The binder covered a largely helical surface of a Type VI secretion protein from Enterobacterales, where nonpolar side chains lay among acidic and basic ones, with loops at the edge. It was a nanobody (VHH) of 119 residues. Every structure and binding effect described here was predicted by computation, not measured.

Target sequence: MRVSAKSEYSAEQYIKNYALSVCVAKGYNSKEVKDDASAAARGYLEFGDYPLAAHSAVRKVVDEFLAKTYSSQSGEPMTLAKCIDVYHSAELGKIVKQYKGKEDG

Starting binder: QVQLQESGGGLVQAGGSLRLSCAASGFDISYAVMGWYRQAPGKEREFVAAIYPLGRTIYADSVKGRFTISRDNAKNTVYLQMNSLKPEDTAVYYCAAFRLADDDITDYWGQGTQVTVSS

Predicted starting complex, target first:
Amino acid sequence: MRVSAKSEYSAEQYIKNYALSVCVAKGYNSKEVKDDASAAARGYLEFGDYPLAAHSAVRKVVDEFLAKTYSSQSGEPMTLAKCIDVYHSAELGKIVKQYKGKEDG
Amino acid sequence: QVQLQESGGGLVQAGGSLRLSCAASGFDISYAVMGWYRQAPGKEREFVAAIYPLGRTIYADSVKGRFTISRDNAKNTVYLQMNSLKPEDTAVYYCAAFRLADDDITDYWGQGTQVTVSS
């Protein structure tokens, strides 16, 4: 049991947090960032209750967003903006709706 | 190179038991969600059981109370203990990994092992 001032996330919040965390883990090149984001993704996946198939679908959406070209004035890859866009995306929303209340089995 | 190799399948009479093993190489299973899926002839592959990095386990309703997933991180191996087997459990059983460590966040599958339960 963990002591925390923070409320637990809903199932939908857990899978959206997973999407964001996976996007950061896949999109950045720094080992420090990848390790931190991967640890977060593992936690959000484990404490949520969406099925594993939903998480597989989420990873595909993340890959699609990371493959997009975003413009920046100084040539930055804009990885963070892509990951925020994934979190708010219609594509992620469809997965959340499709798997709501589903179980592995 | 990531590899998953299942073993322990075979022919067993209804009511019997089998233990499947999945030896992983090329990654550390303690950072992955490890799972078992099965596919019977003419059916879609279906979820059986999974074990999460922190030790949480989940099971399909059809196997709860009969099957137990476990792992030995030192041997980098996941197990599926199958008890009280029924003819409906007949399928090819696949080991799967959802790796979340490093930059390789992809699904991996083993080649499968046949389980046949006779009445």
């Amino acid at each position: 049991m963990r002591v925390s001032a923070k409320s637990e996330y809903s199932a939908e919040q857990y899978i959206k947090n997973y999407a964001l965390s996976v996007c950061v883990a896949k999109g950045y090149n720094s080992k420090e960032v990848k390790d931190d984001a991967s640890a977060a993704a593992r936690g959000y996946l484990e404490f949520g209750d969406y099925p594993l198939a939903a998480h597989s679908a989420v990873r595909k959406v993340v890959d699609e967003f990371l493959a997009k070209t975003y413009s920046s004035q100084s040539g930055e890859p804009m990885t963070l903006a892509k990951c925020i866009d994934v979190y708010h995306s219609a594509e992620l929303g469809k997965i959340v709706k499709q798997y709501k209340g589903k179980e592995d089995g | 190179q990531v590899q998953l190799q299942e073993s322990g399948g075979g022919l067993v009479q209804a009511g019997g038991s089998l233990r499947l093993s999945c030896a992983a190489s090329g990654f550390d299973i303690s950072y992955a969600v490890m799972g078992w899926y099965r596919q019977a002839p003419g059916k879609e592959r279906e979820f059986v059981a999974a074990i999460y990095p922190l030790g949480r386990t989940i099971y399909a309703d059809s196997v709860k109370g009969r099957f137990t997933i476990s792992r030995d991180n030192a041997k980098n191996t996941v197990y599926l203990q199958m008890n009280s087997l029924k003819p409906e459990d007949t399928a090819v059983y696949y080991c799967a990994a959802f790796r979340l460590a490093d930059d390789d966040i992809t699904d991996y599958w083993g080649q499968g092992t046949q389980v046949t339960v006779s009445s």

Numbering ran sequentially along each chain and followed no antibody scheme. Initially, the binder's CDR2 lay over target Leu45 and Glu46, CDR1 met target Arg42, and CDR3 reached from target Ser38 to Arg59. Each round made substitutions in the incumbent, the best design up to that point.

In round 1, when the binder underwent Tyr52→Trp, its complex was predicted to form less readily. The CDR2 tyrosine had rested against target Leu45 and Glu46. The larger indole may not have fitted there, but the variant could not be placed reliably enough to tell, and tyrosine stayed.

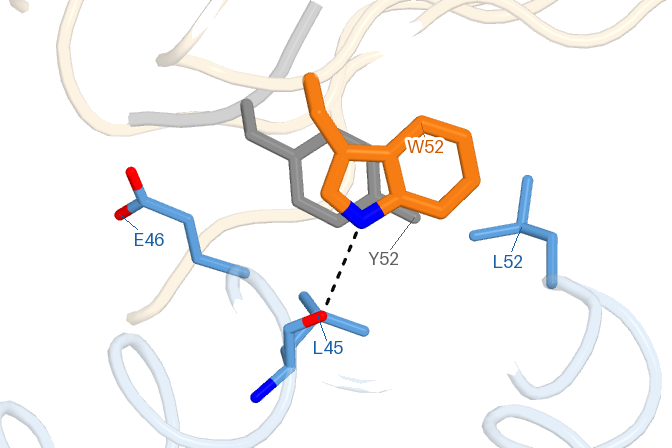
Tyr52→Trp beside target Leu45, Glu46 and Leu52, with the old side chain gray, the new one orange and target residues blue. Here and below, any dashes link polar atoms that lie close in one sampled model; the text follows the consensus of the predictions, so the two can differ.

Benchmarked against the incumbent, the Ala50→Leu variant of round 2 ranked about equally for predicted binding. This CDR2 alanine had only grazed target Leu52, whereas leucine lay against both Leu52 and Asp104. Binder Asp107 meanwhile lost its hydrogen bond to target Ser56, perhaps offsetting the added contact, and the substitution was not kept.

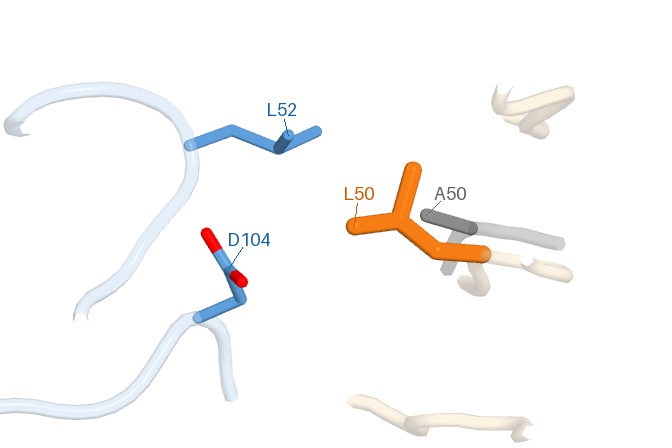
Ala50→Leu with target Leu52 and Asp104.

Round 3 examined Phe98→Arg, and the computed result was a loss of binding. The CDR3 phenylalanine had leaned on target Leu52, a nonpolar partner likely to suit a charged group poorly. The variant gave no dependable structure to confirm this and was dropped.

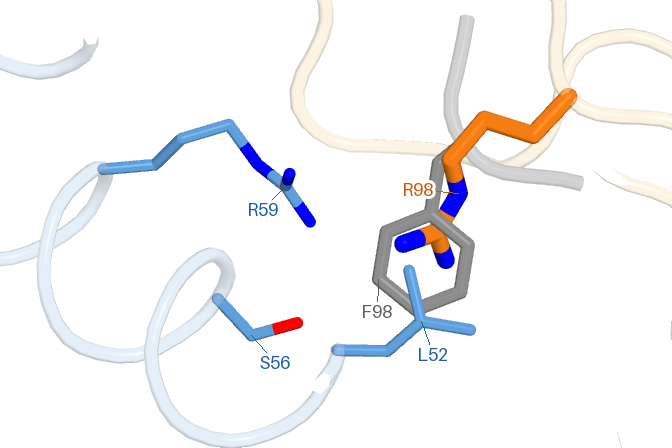
Phe98→Arg with target Leu52, Ser56 and Arg59.

In round 4, Leu54→Asn kept predicted binding about steady. Asparagine still touched target Glu46 from CDR2, though the backbone hydrogen bond to that residue disappeared. The position apparently tolerated a polar side chain of similar size, but with no gain, leucine remained.

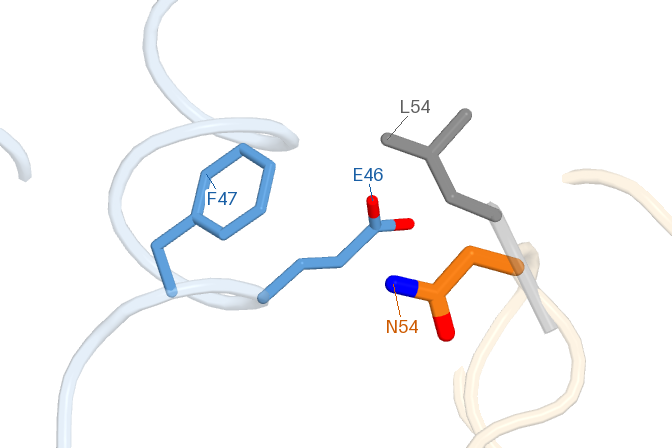
Leu54→Asn with target Glu46 and Phe47.

Round 5 introduced Arg56→Met, and the binder was modelled as looser than the incumbent. The CDR2 arginine had lain along target Glu46 and hydrogen-bonded to the backbone of Glu46 and Gly48. A methionine side chain cannot donate such bonds, a plausible cause, although the discarded variant had no trustworthy pose.

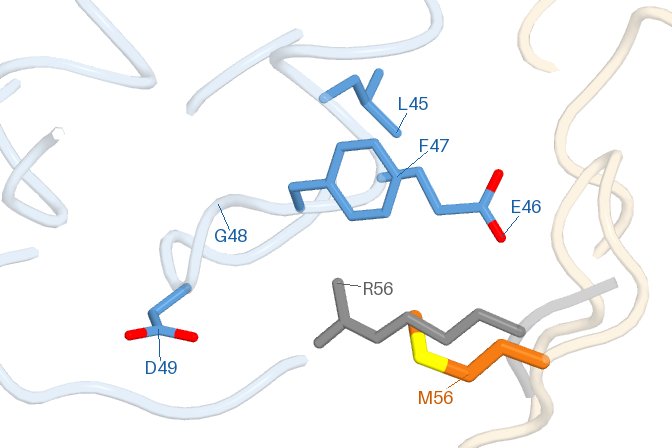
Arg56→Met with the target stretch from Leu45 to Asp49.

With Tyr52→Glu/Leu54→Val in round 6, the complex was expected to form less readily, and neither change was kept. Both original residues had contacted target Glu46, and the tyrosine also Leu45. Putting an acid beside Glu46 could have caused repulsion, but the binder's placement was uncertain and the two effects could not be separated.

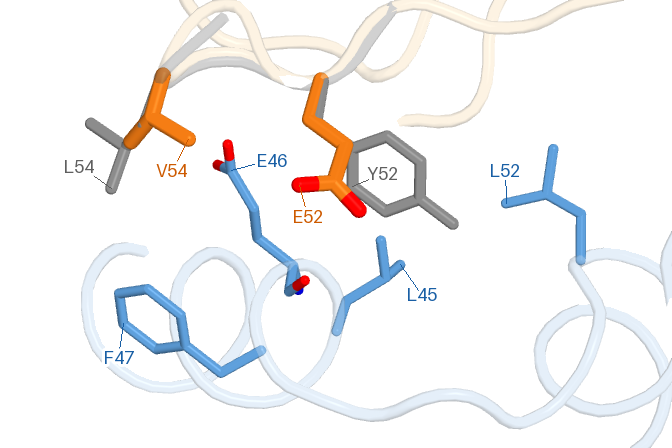
Tyr52→Glu/Leu54→Val laid onto the incumbent's pose, with target Leu45, Glu46, Phe47 and Leu52.

Set against the incumbent, the Arg56→Ile variant of round 7 ranked lower for predicted binding, so the starting design stood. No reliable complex emerged. Like methionine, isoleucine could not replace arginine's hydrogen bonds to the target backbone, which suggested that nonpolar contact alone was insufficient here.

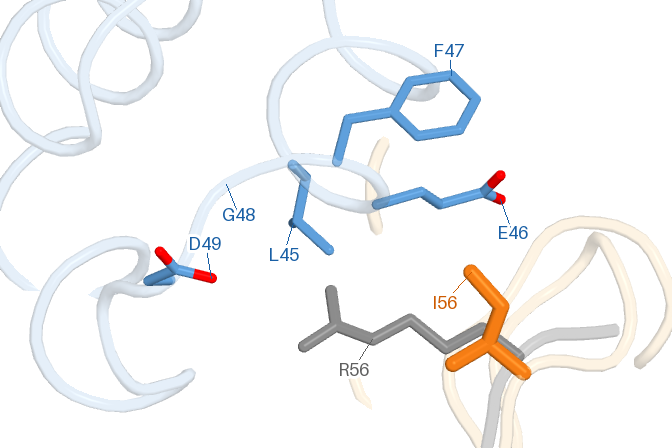
Arg56→Ile with the target stretch from Leu45 to Asp49.

Round 8 examined Pro53→Phe/Phe98→Leu, and the result was a large predicted gain in binding. In CDR2, proline had only brushed target Arg42 and Glu46. Phenylalanine settled against both and against Leu45, and its backbone hydrogen-bonded to Glu46. Replacing proline frees a backbone amide, and an aromatic ring can cover the aliphatic stems of charged residues.

In CDR3, leucine gave up phenylalanine's contact with target Leu52 and only skimmed Tyr18, Leu45 and Arg59, while binder Tyr52 now reached target Leu52. The contacts pointed toward position 53, but neither substitution was tried alone. Both entered the new incumbent.

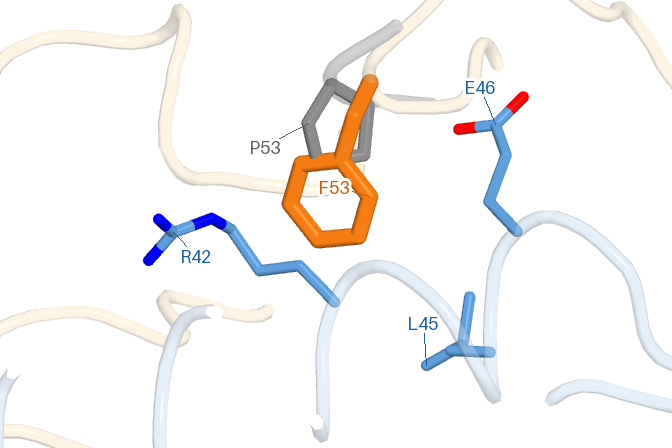
Pro53→Phe with target Arg42, Leu45 and Glu46.

In round 9, Tyr31→Arg/Asp107→Ile sharply lowered predicted binding and was rejected. The CDR1 tyrosine had rested on target Arg42; arginine kept that contact but brought two positive charges together. In CDR3, isoleucine removed the salt bridge to target Arg59 and found no steady partner. The binder shifted, its Val33 and Tyr52 leaving target Leu52. Either change in charge could have been responsible.

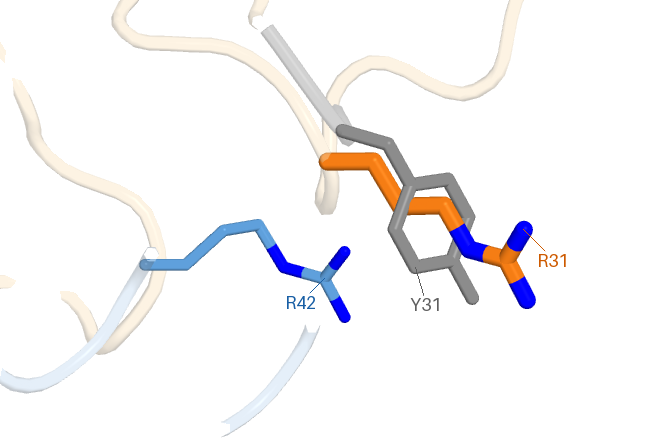
Tyr31→Arg with target Arg42.

Round 10 introduced Ile58→Lys, and the binder was modelled as tighter than the incumbent. The CDR2 isoleucine had offered only a nonpolar surface to target Asp104. Lysine preserved the contact and added a salt bridge, probably a better match for this acidic loop residue. Binder Leu98 also closed on target Leu45, and binder Thr106 on target Arg59. Lys58 was carried forward.

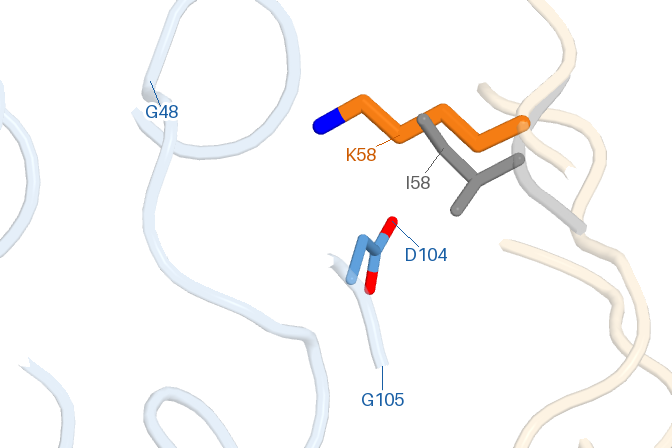
Ile58→Lys with target Gly48, Asp104 and Gly105.

When the binder underwent Leu98→Lys/Leu100→Val in round 11, its complex was predicted to form far less readily. Lysine traded leucine's contact with target Leu45 for one with Leu52, setting a charge against a nonpolar residue. Binder Leu100 had engaged target Tyr18, Arg42 and Leu45, with a backbone hydrogen bond to Arg42, but in the shifted pose valine merely grazed target Arg59. Binder Asp102 also lost a salt bridge to target Lys31, suggesting wider disruption of CDR3. The pair was dropped.

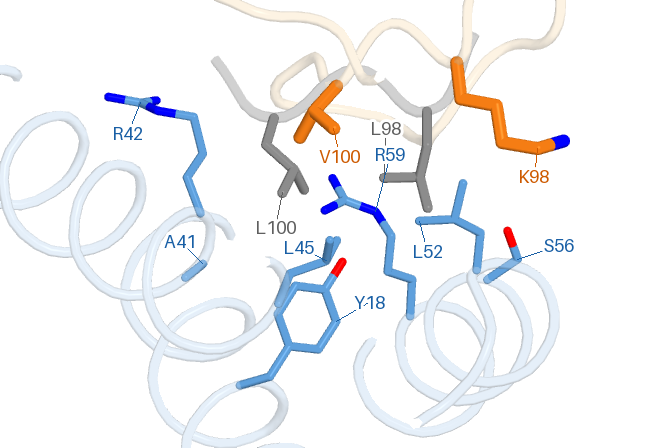
Leu98→Lys/Leu100→Val with target residues including Tyr18, Arg42, Leu45, Leu52 and Arg59.

Compared with the incumbent, the Leu100→Asp variant of round 12 ranked far lower for predicted binding and was set aside. Aspartate formed a salt bridge with target Arg42, but lost the backbone hydrogen bond and the contacts with target Tyr18 and Leu45. Binder Asp102 again parted from target Lys31. The new ion pair probably could not repay the cost of placing a carboxylate in partly nonpolar surroundings.

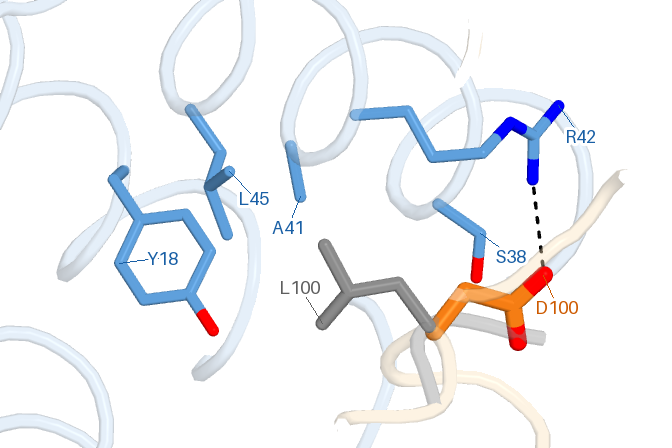
Leu100→Asp with target Tyr18, Ser38, Ala41, Arg42 and Leu45.

Round 13 examined Tyr31→Trp/Phe53→His, and the computed result was a large loss of binding, leaving the incumbent in place. Both new rings still met target Arg42, and histidine even added a hydrogen bond to target Glu46, so the local contacts did not explain the loss. Farther away, CDR3 lost interactions with target Tyr18, Lys26 and Leu45, but neither substitution could be singled out.

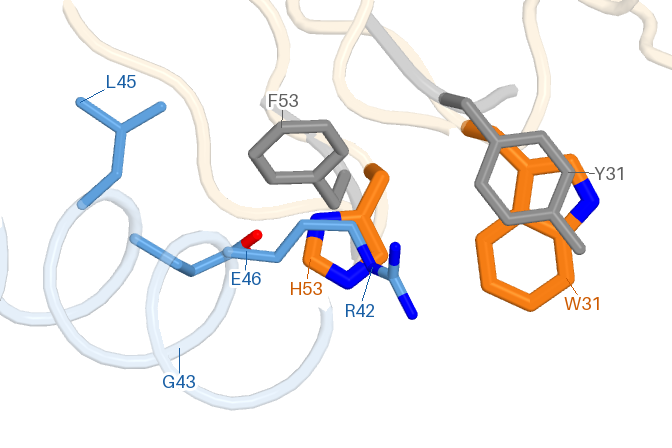
Tyr31→Trp/Phe53→His with target Arg42, Gly43, Leu45 and Glu46.

In round 14, Leu100→Val raised predicted binding and was adopted. The shorter side chain exchanged target Tyr18 and Leu45 for Ala41 while keeping its contact and backbone hydrogen bond with Arg42. Binder Phe53 gained contact with target Leu45 and Glu46, and binder Leu98 with target Leu52, as though valine let its neighbours seat better. This implicated Lys98, alone or in combination with valine, in the loss of round 11.

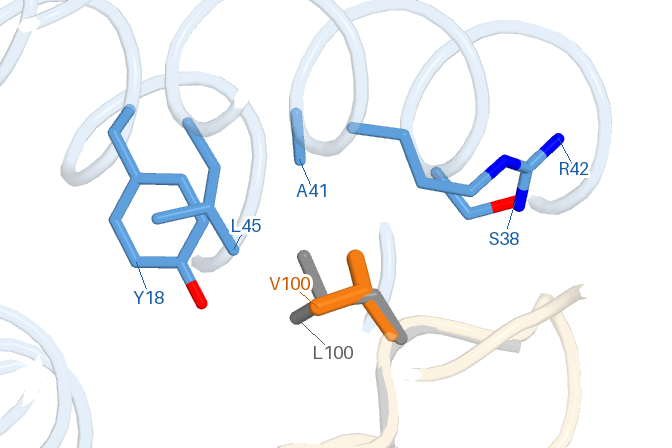
Leu100→Val with target Tyr18, Ser38, Ala41, Arg42 and Leu45.

Round 15 introduced Tyr59→Phe, and predicted binding was about on par with the incumbent. Either ring at this CDR2 position made only glancing contact with target Asp104 and Gly105, so the hydroxyl seemed to contribute little. Tyrosine was retained.

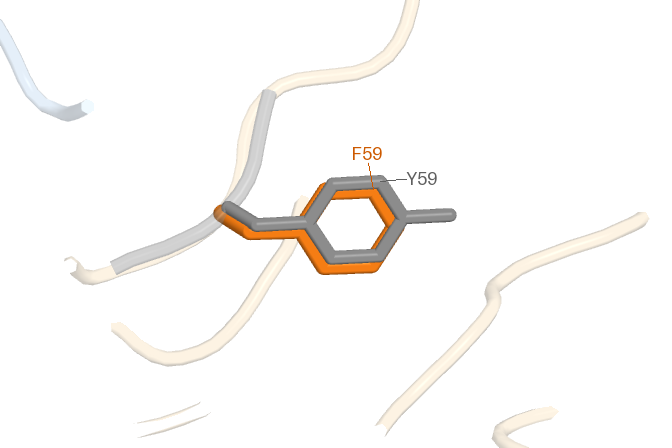
Tyr59→Phe, with no target residue near enough to be drawn.

With Tyr52→Lys/Val100→Ala in round 16, the complex was expected to form far less readily. Lysine stayed against target Glu46 and hydrogen-bonded to the backbone of Leu45 and Gly48, but gave up tyrosine's contact with target Leu52. Alanine kept the backbone bond to target Arg42 while losing valine's side-chain contacts with Ala41 and Arg42. Reduced nonpolar contact at either site may have outweighed the new bonds, and the pair was rejected.

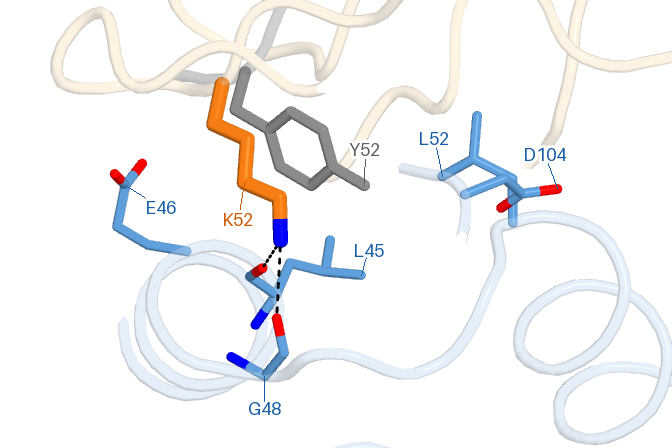
Tyr52→Lys with target Leu45, Glu46, Gly48, Leu52 and Asp104.

The best design overall was that of round 14, which carried Pro53→Phe/Ile58→Lys/Phe98→Leu/Leu100→Val and ranked far above the start for predicted binding.

Final binder: QVQLQESGGGLVQAGGSLRLSCAASGFDISYAVMGWYRQAPGKEREFVAAIYFLGRTKYADSVKGRFTISRDNAKNTVYLQMNSLKPEDTAVYYCAALRVADDDITDYWGQGTQVTVSS

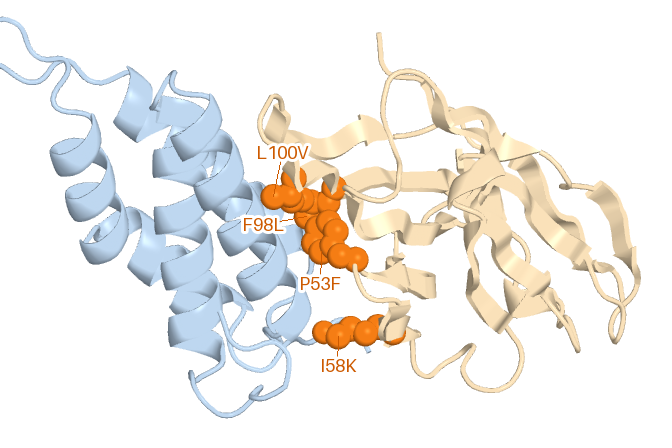
The whole final complex, with the target pale blue, the binder pale orange and side chains that differ from the start as orange spheres.

The predictions favored a binder that covered target Ala41, Arg42, Leu45, Glu46 and Leu52 with uncharged side chains: aromatic Tyr31, Tyr52 and Phe53, and aliphatic Val33, Leu98 and Val100. Valine outranked leucine at 100, while Phe53 and Leu98 were supported only as a pair. Around this core they favored polar partners, with binder Arg56 bonding to the backbone of target Glu46, and binder Asp102 and Asp107 pairing with target Lys31 and Arg59, respectively. Lysine was preferred at 58, although its salt bridge to target Asp104 was not among the final model's contacts. The changes tried at binder positions 50, 54 and 59 made little difference.

The predictions disfavored tryptophan at binder position 52, nonpolar residues at 56, positive charge at 98 and aspartate at 100. Charged residues at 52, arginine or tryptophan at 31, histidine at 53, alanine at 100 and isoleucine at 107 were also suspect, though each was tried only within a pair. At the core, an added salt bridge or hydrogen bond did not rescue variants that lost nonpolar contact.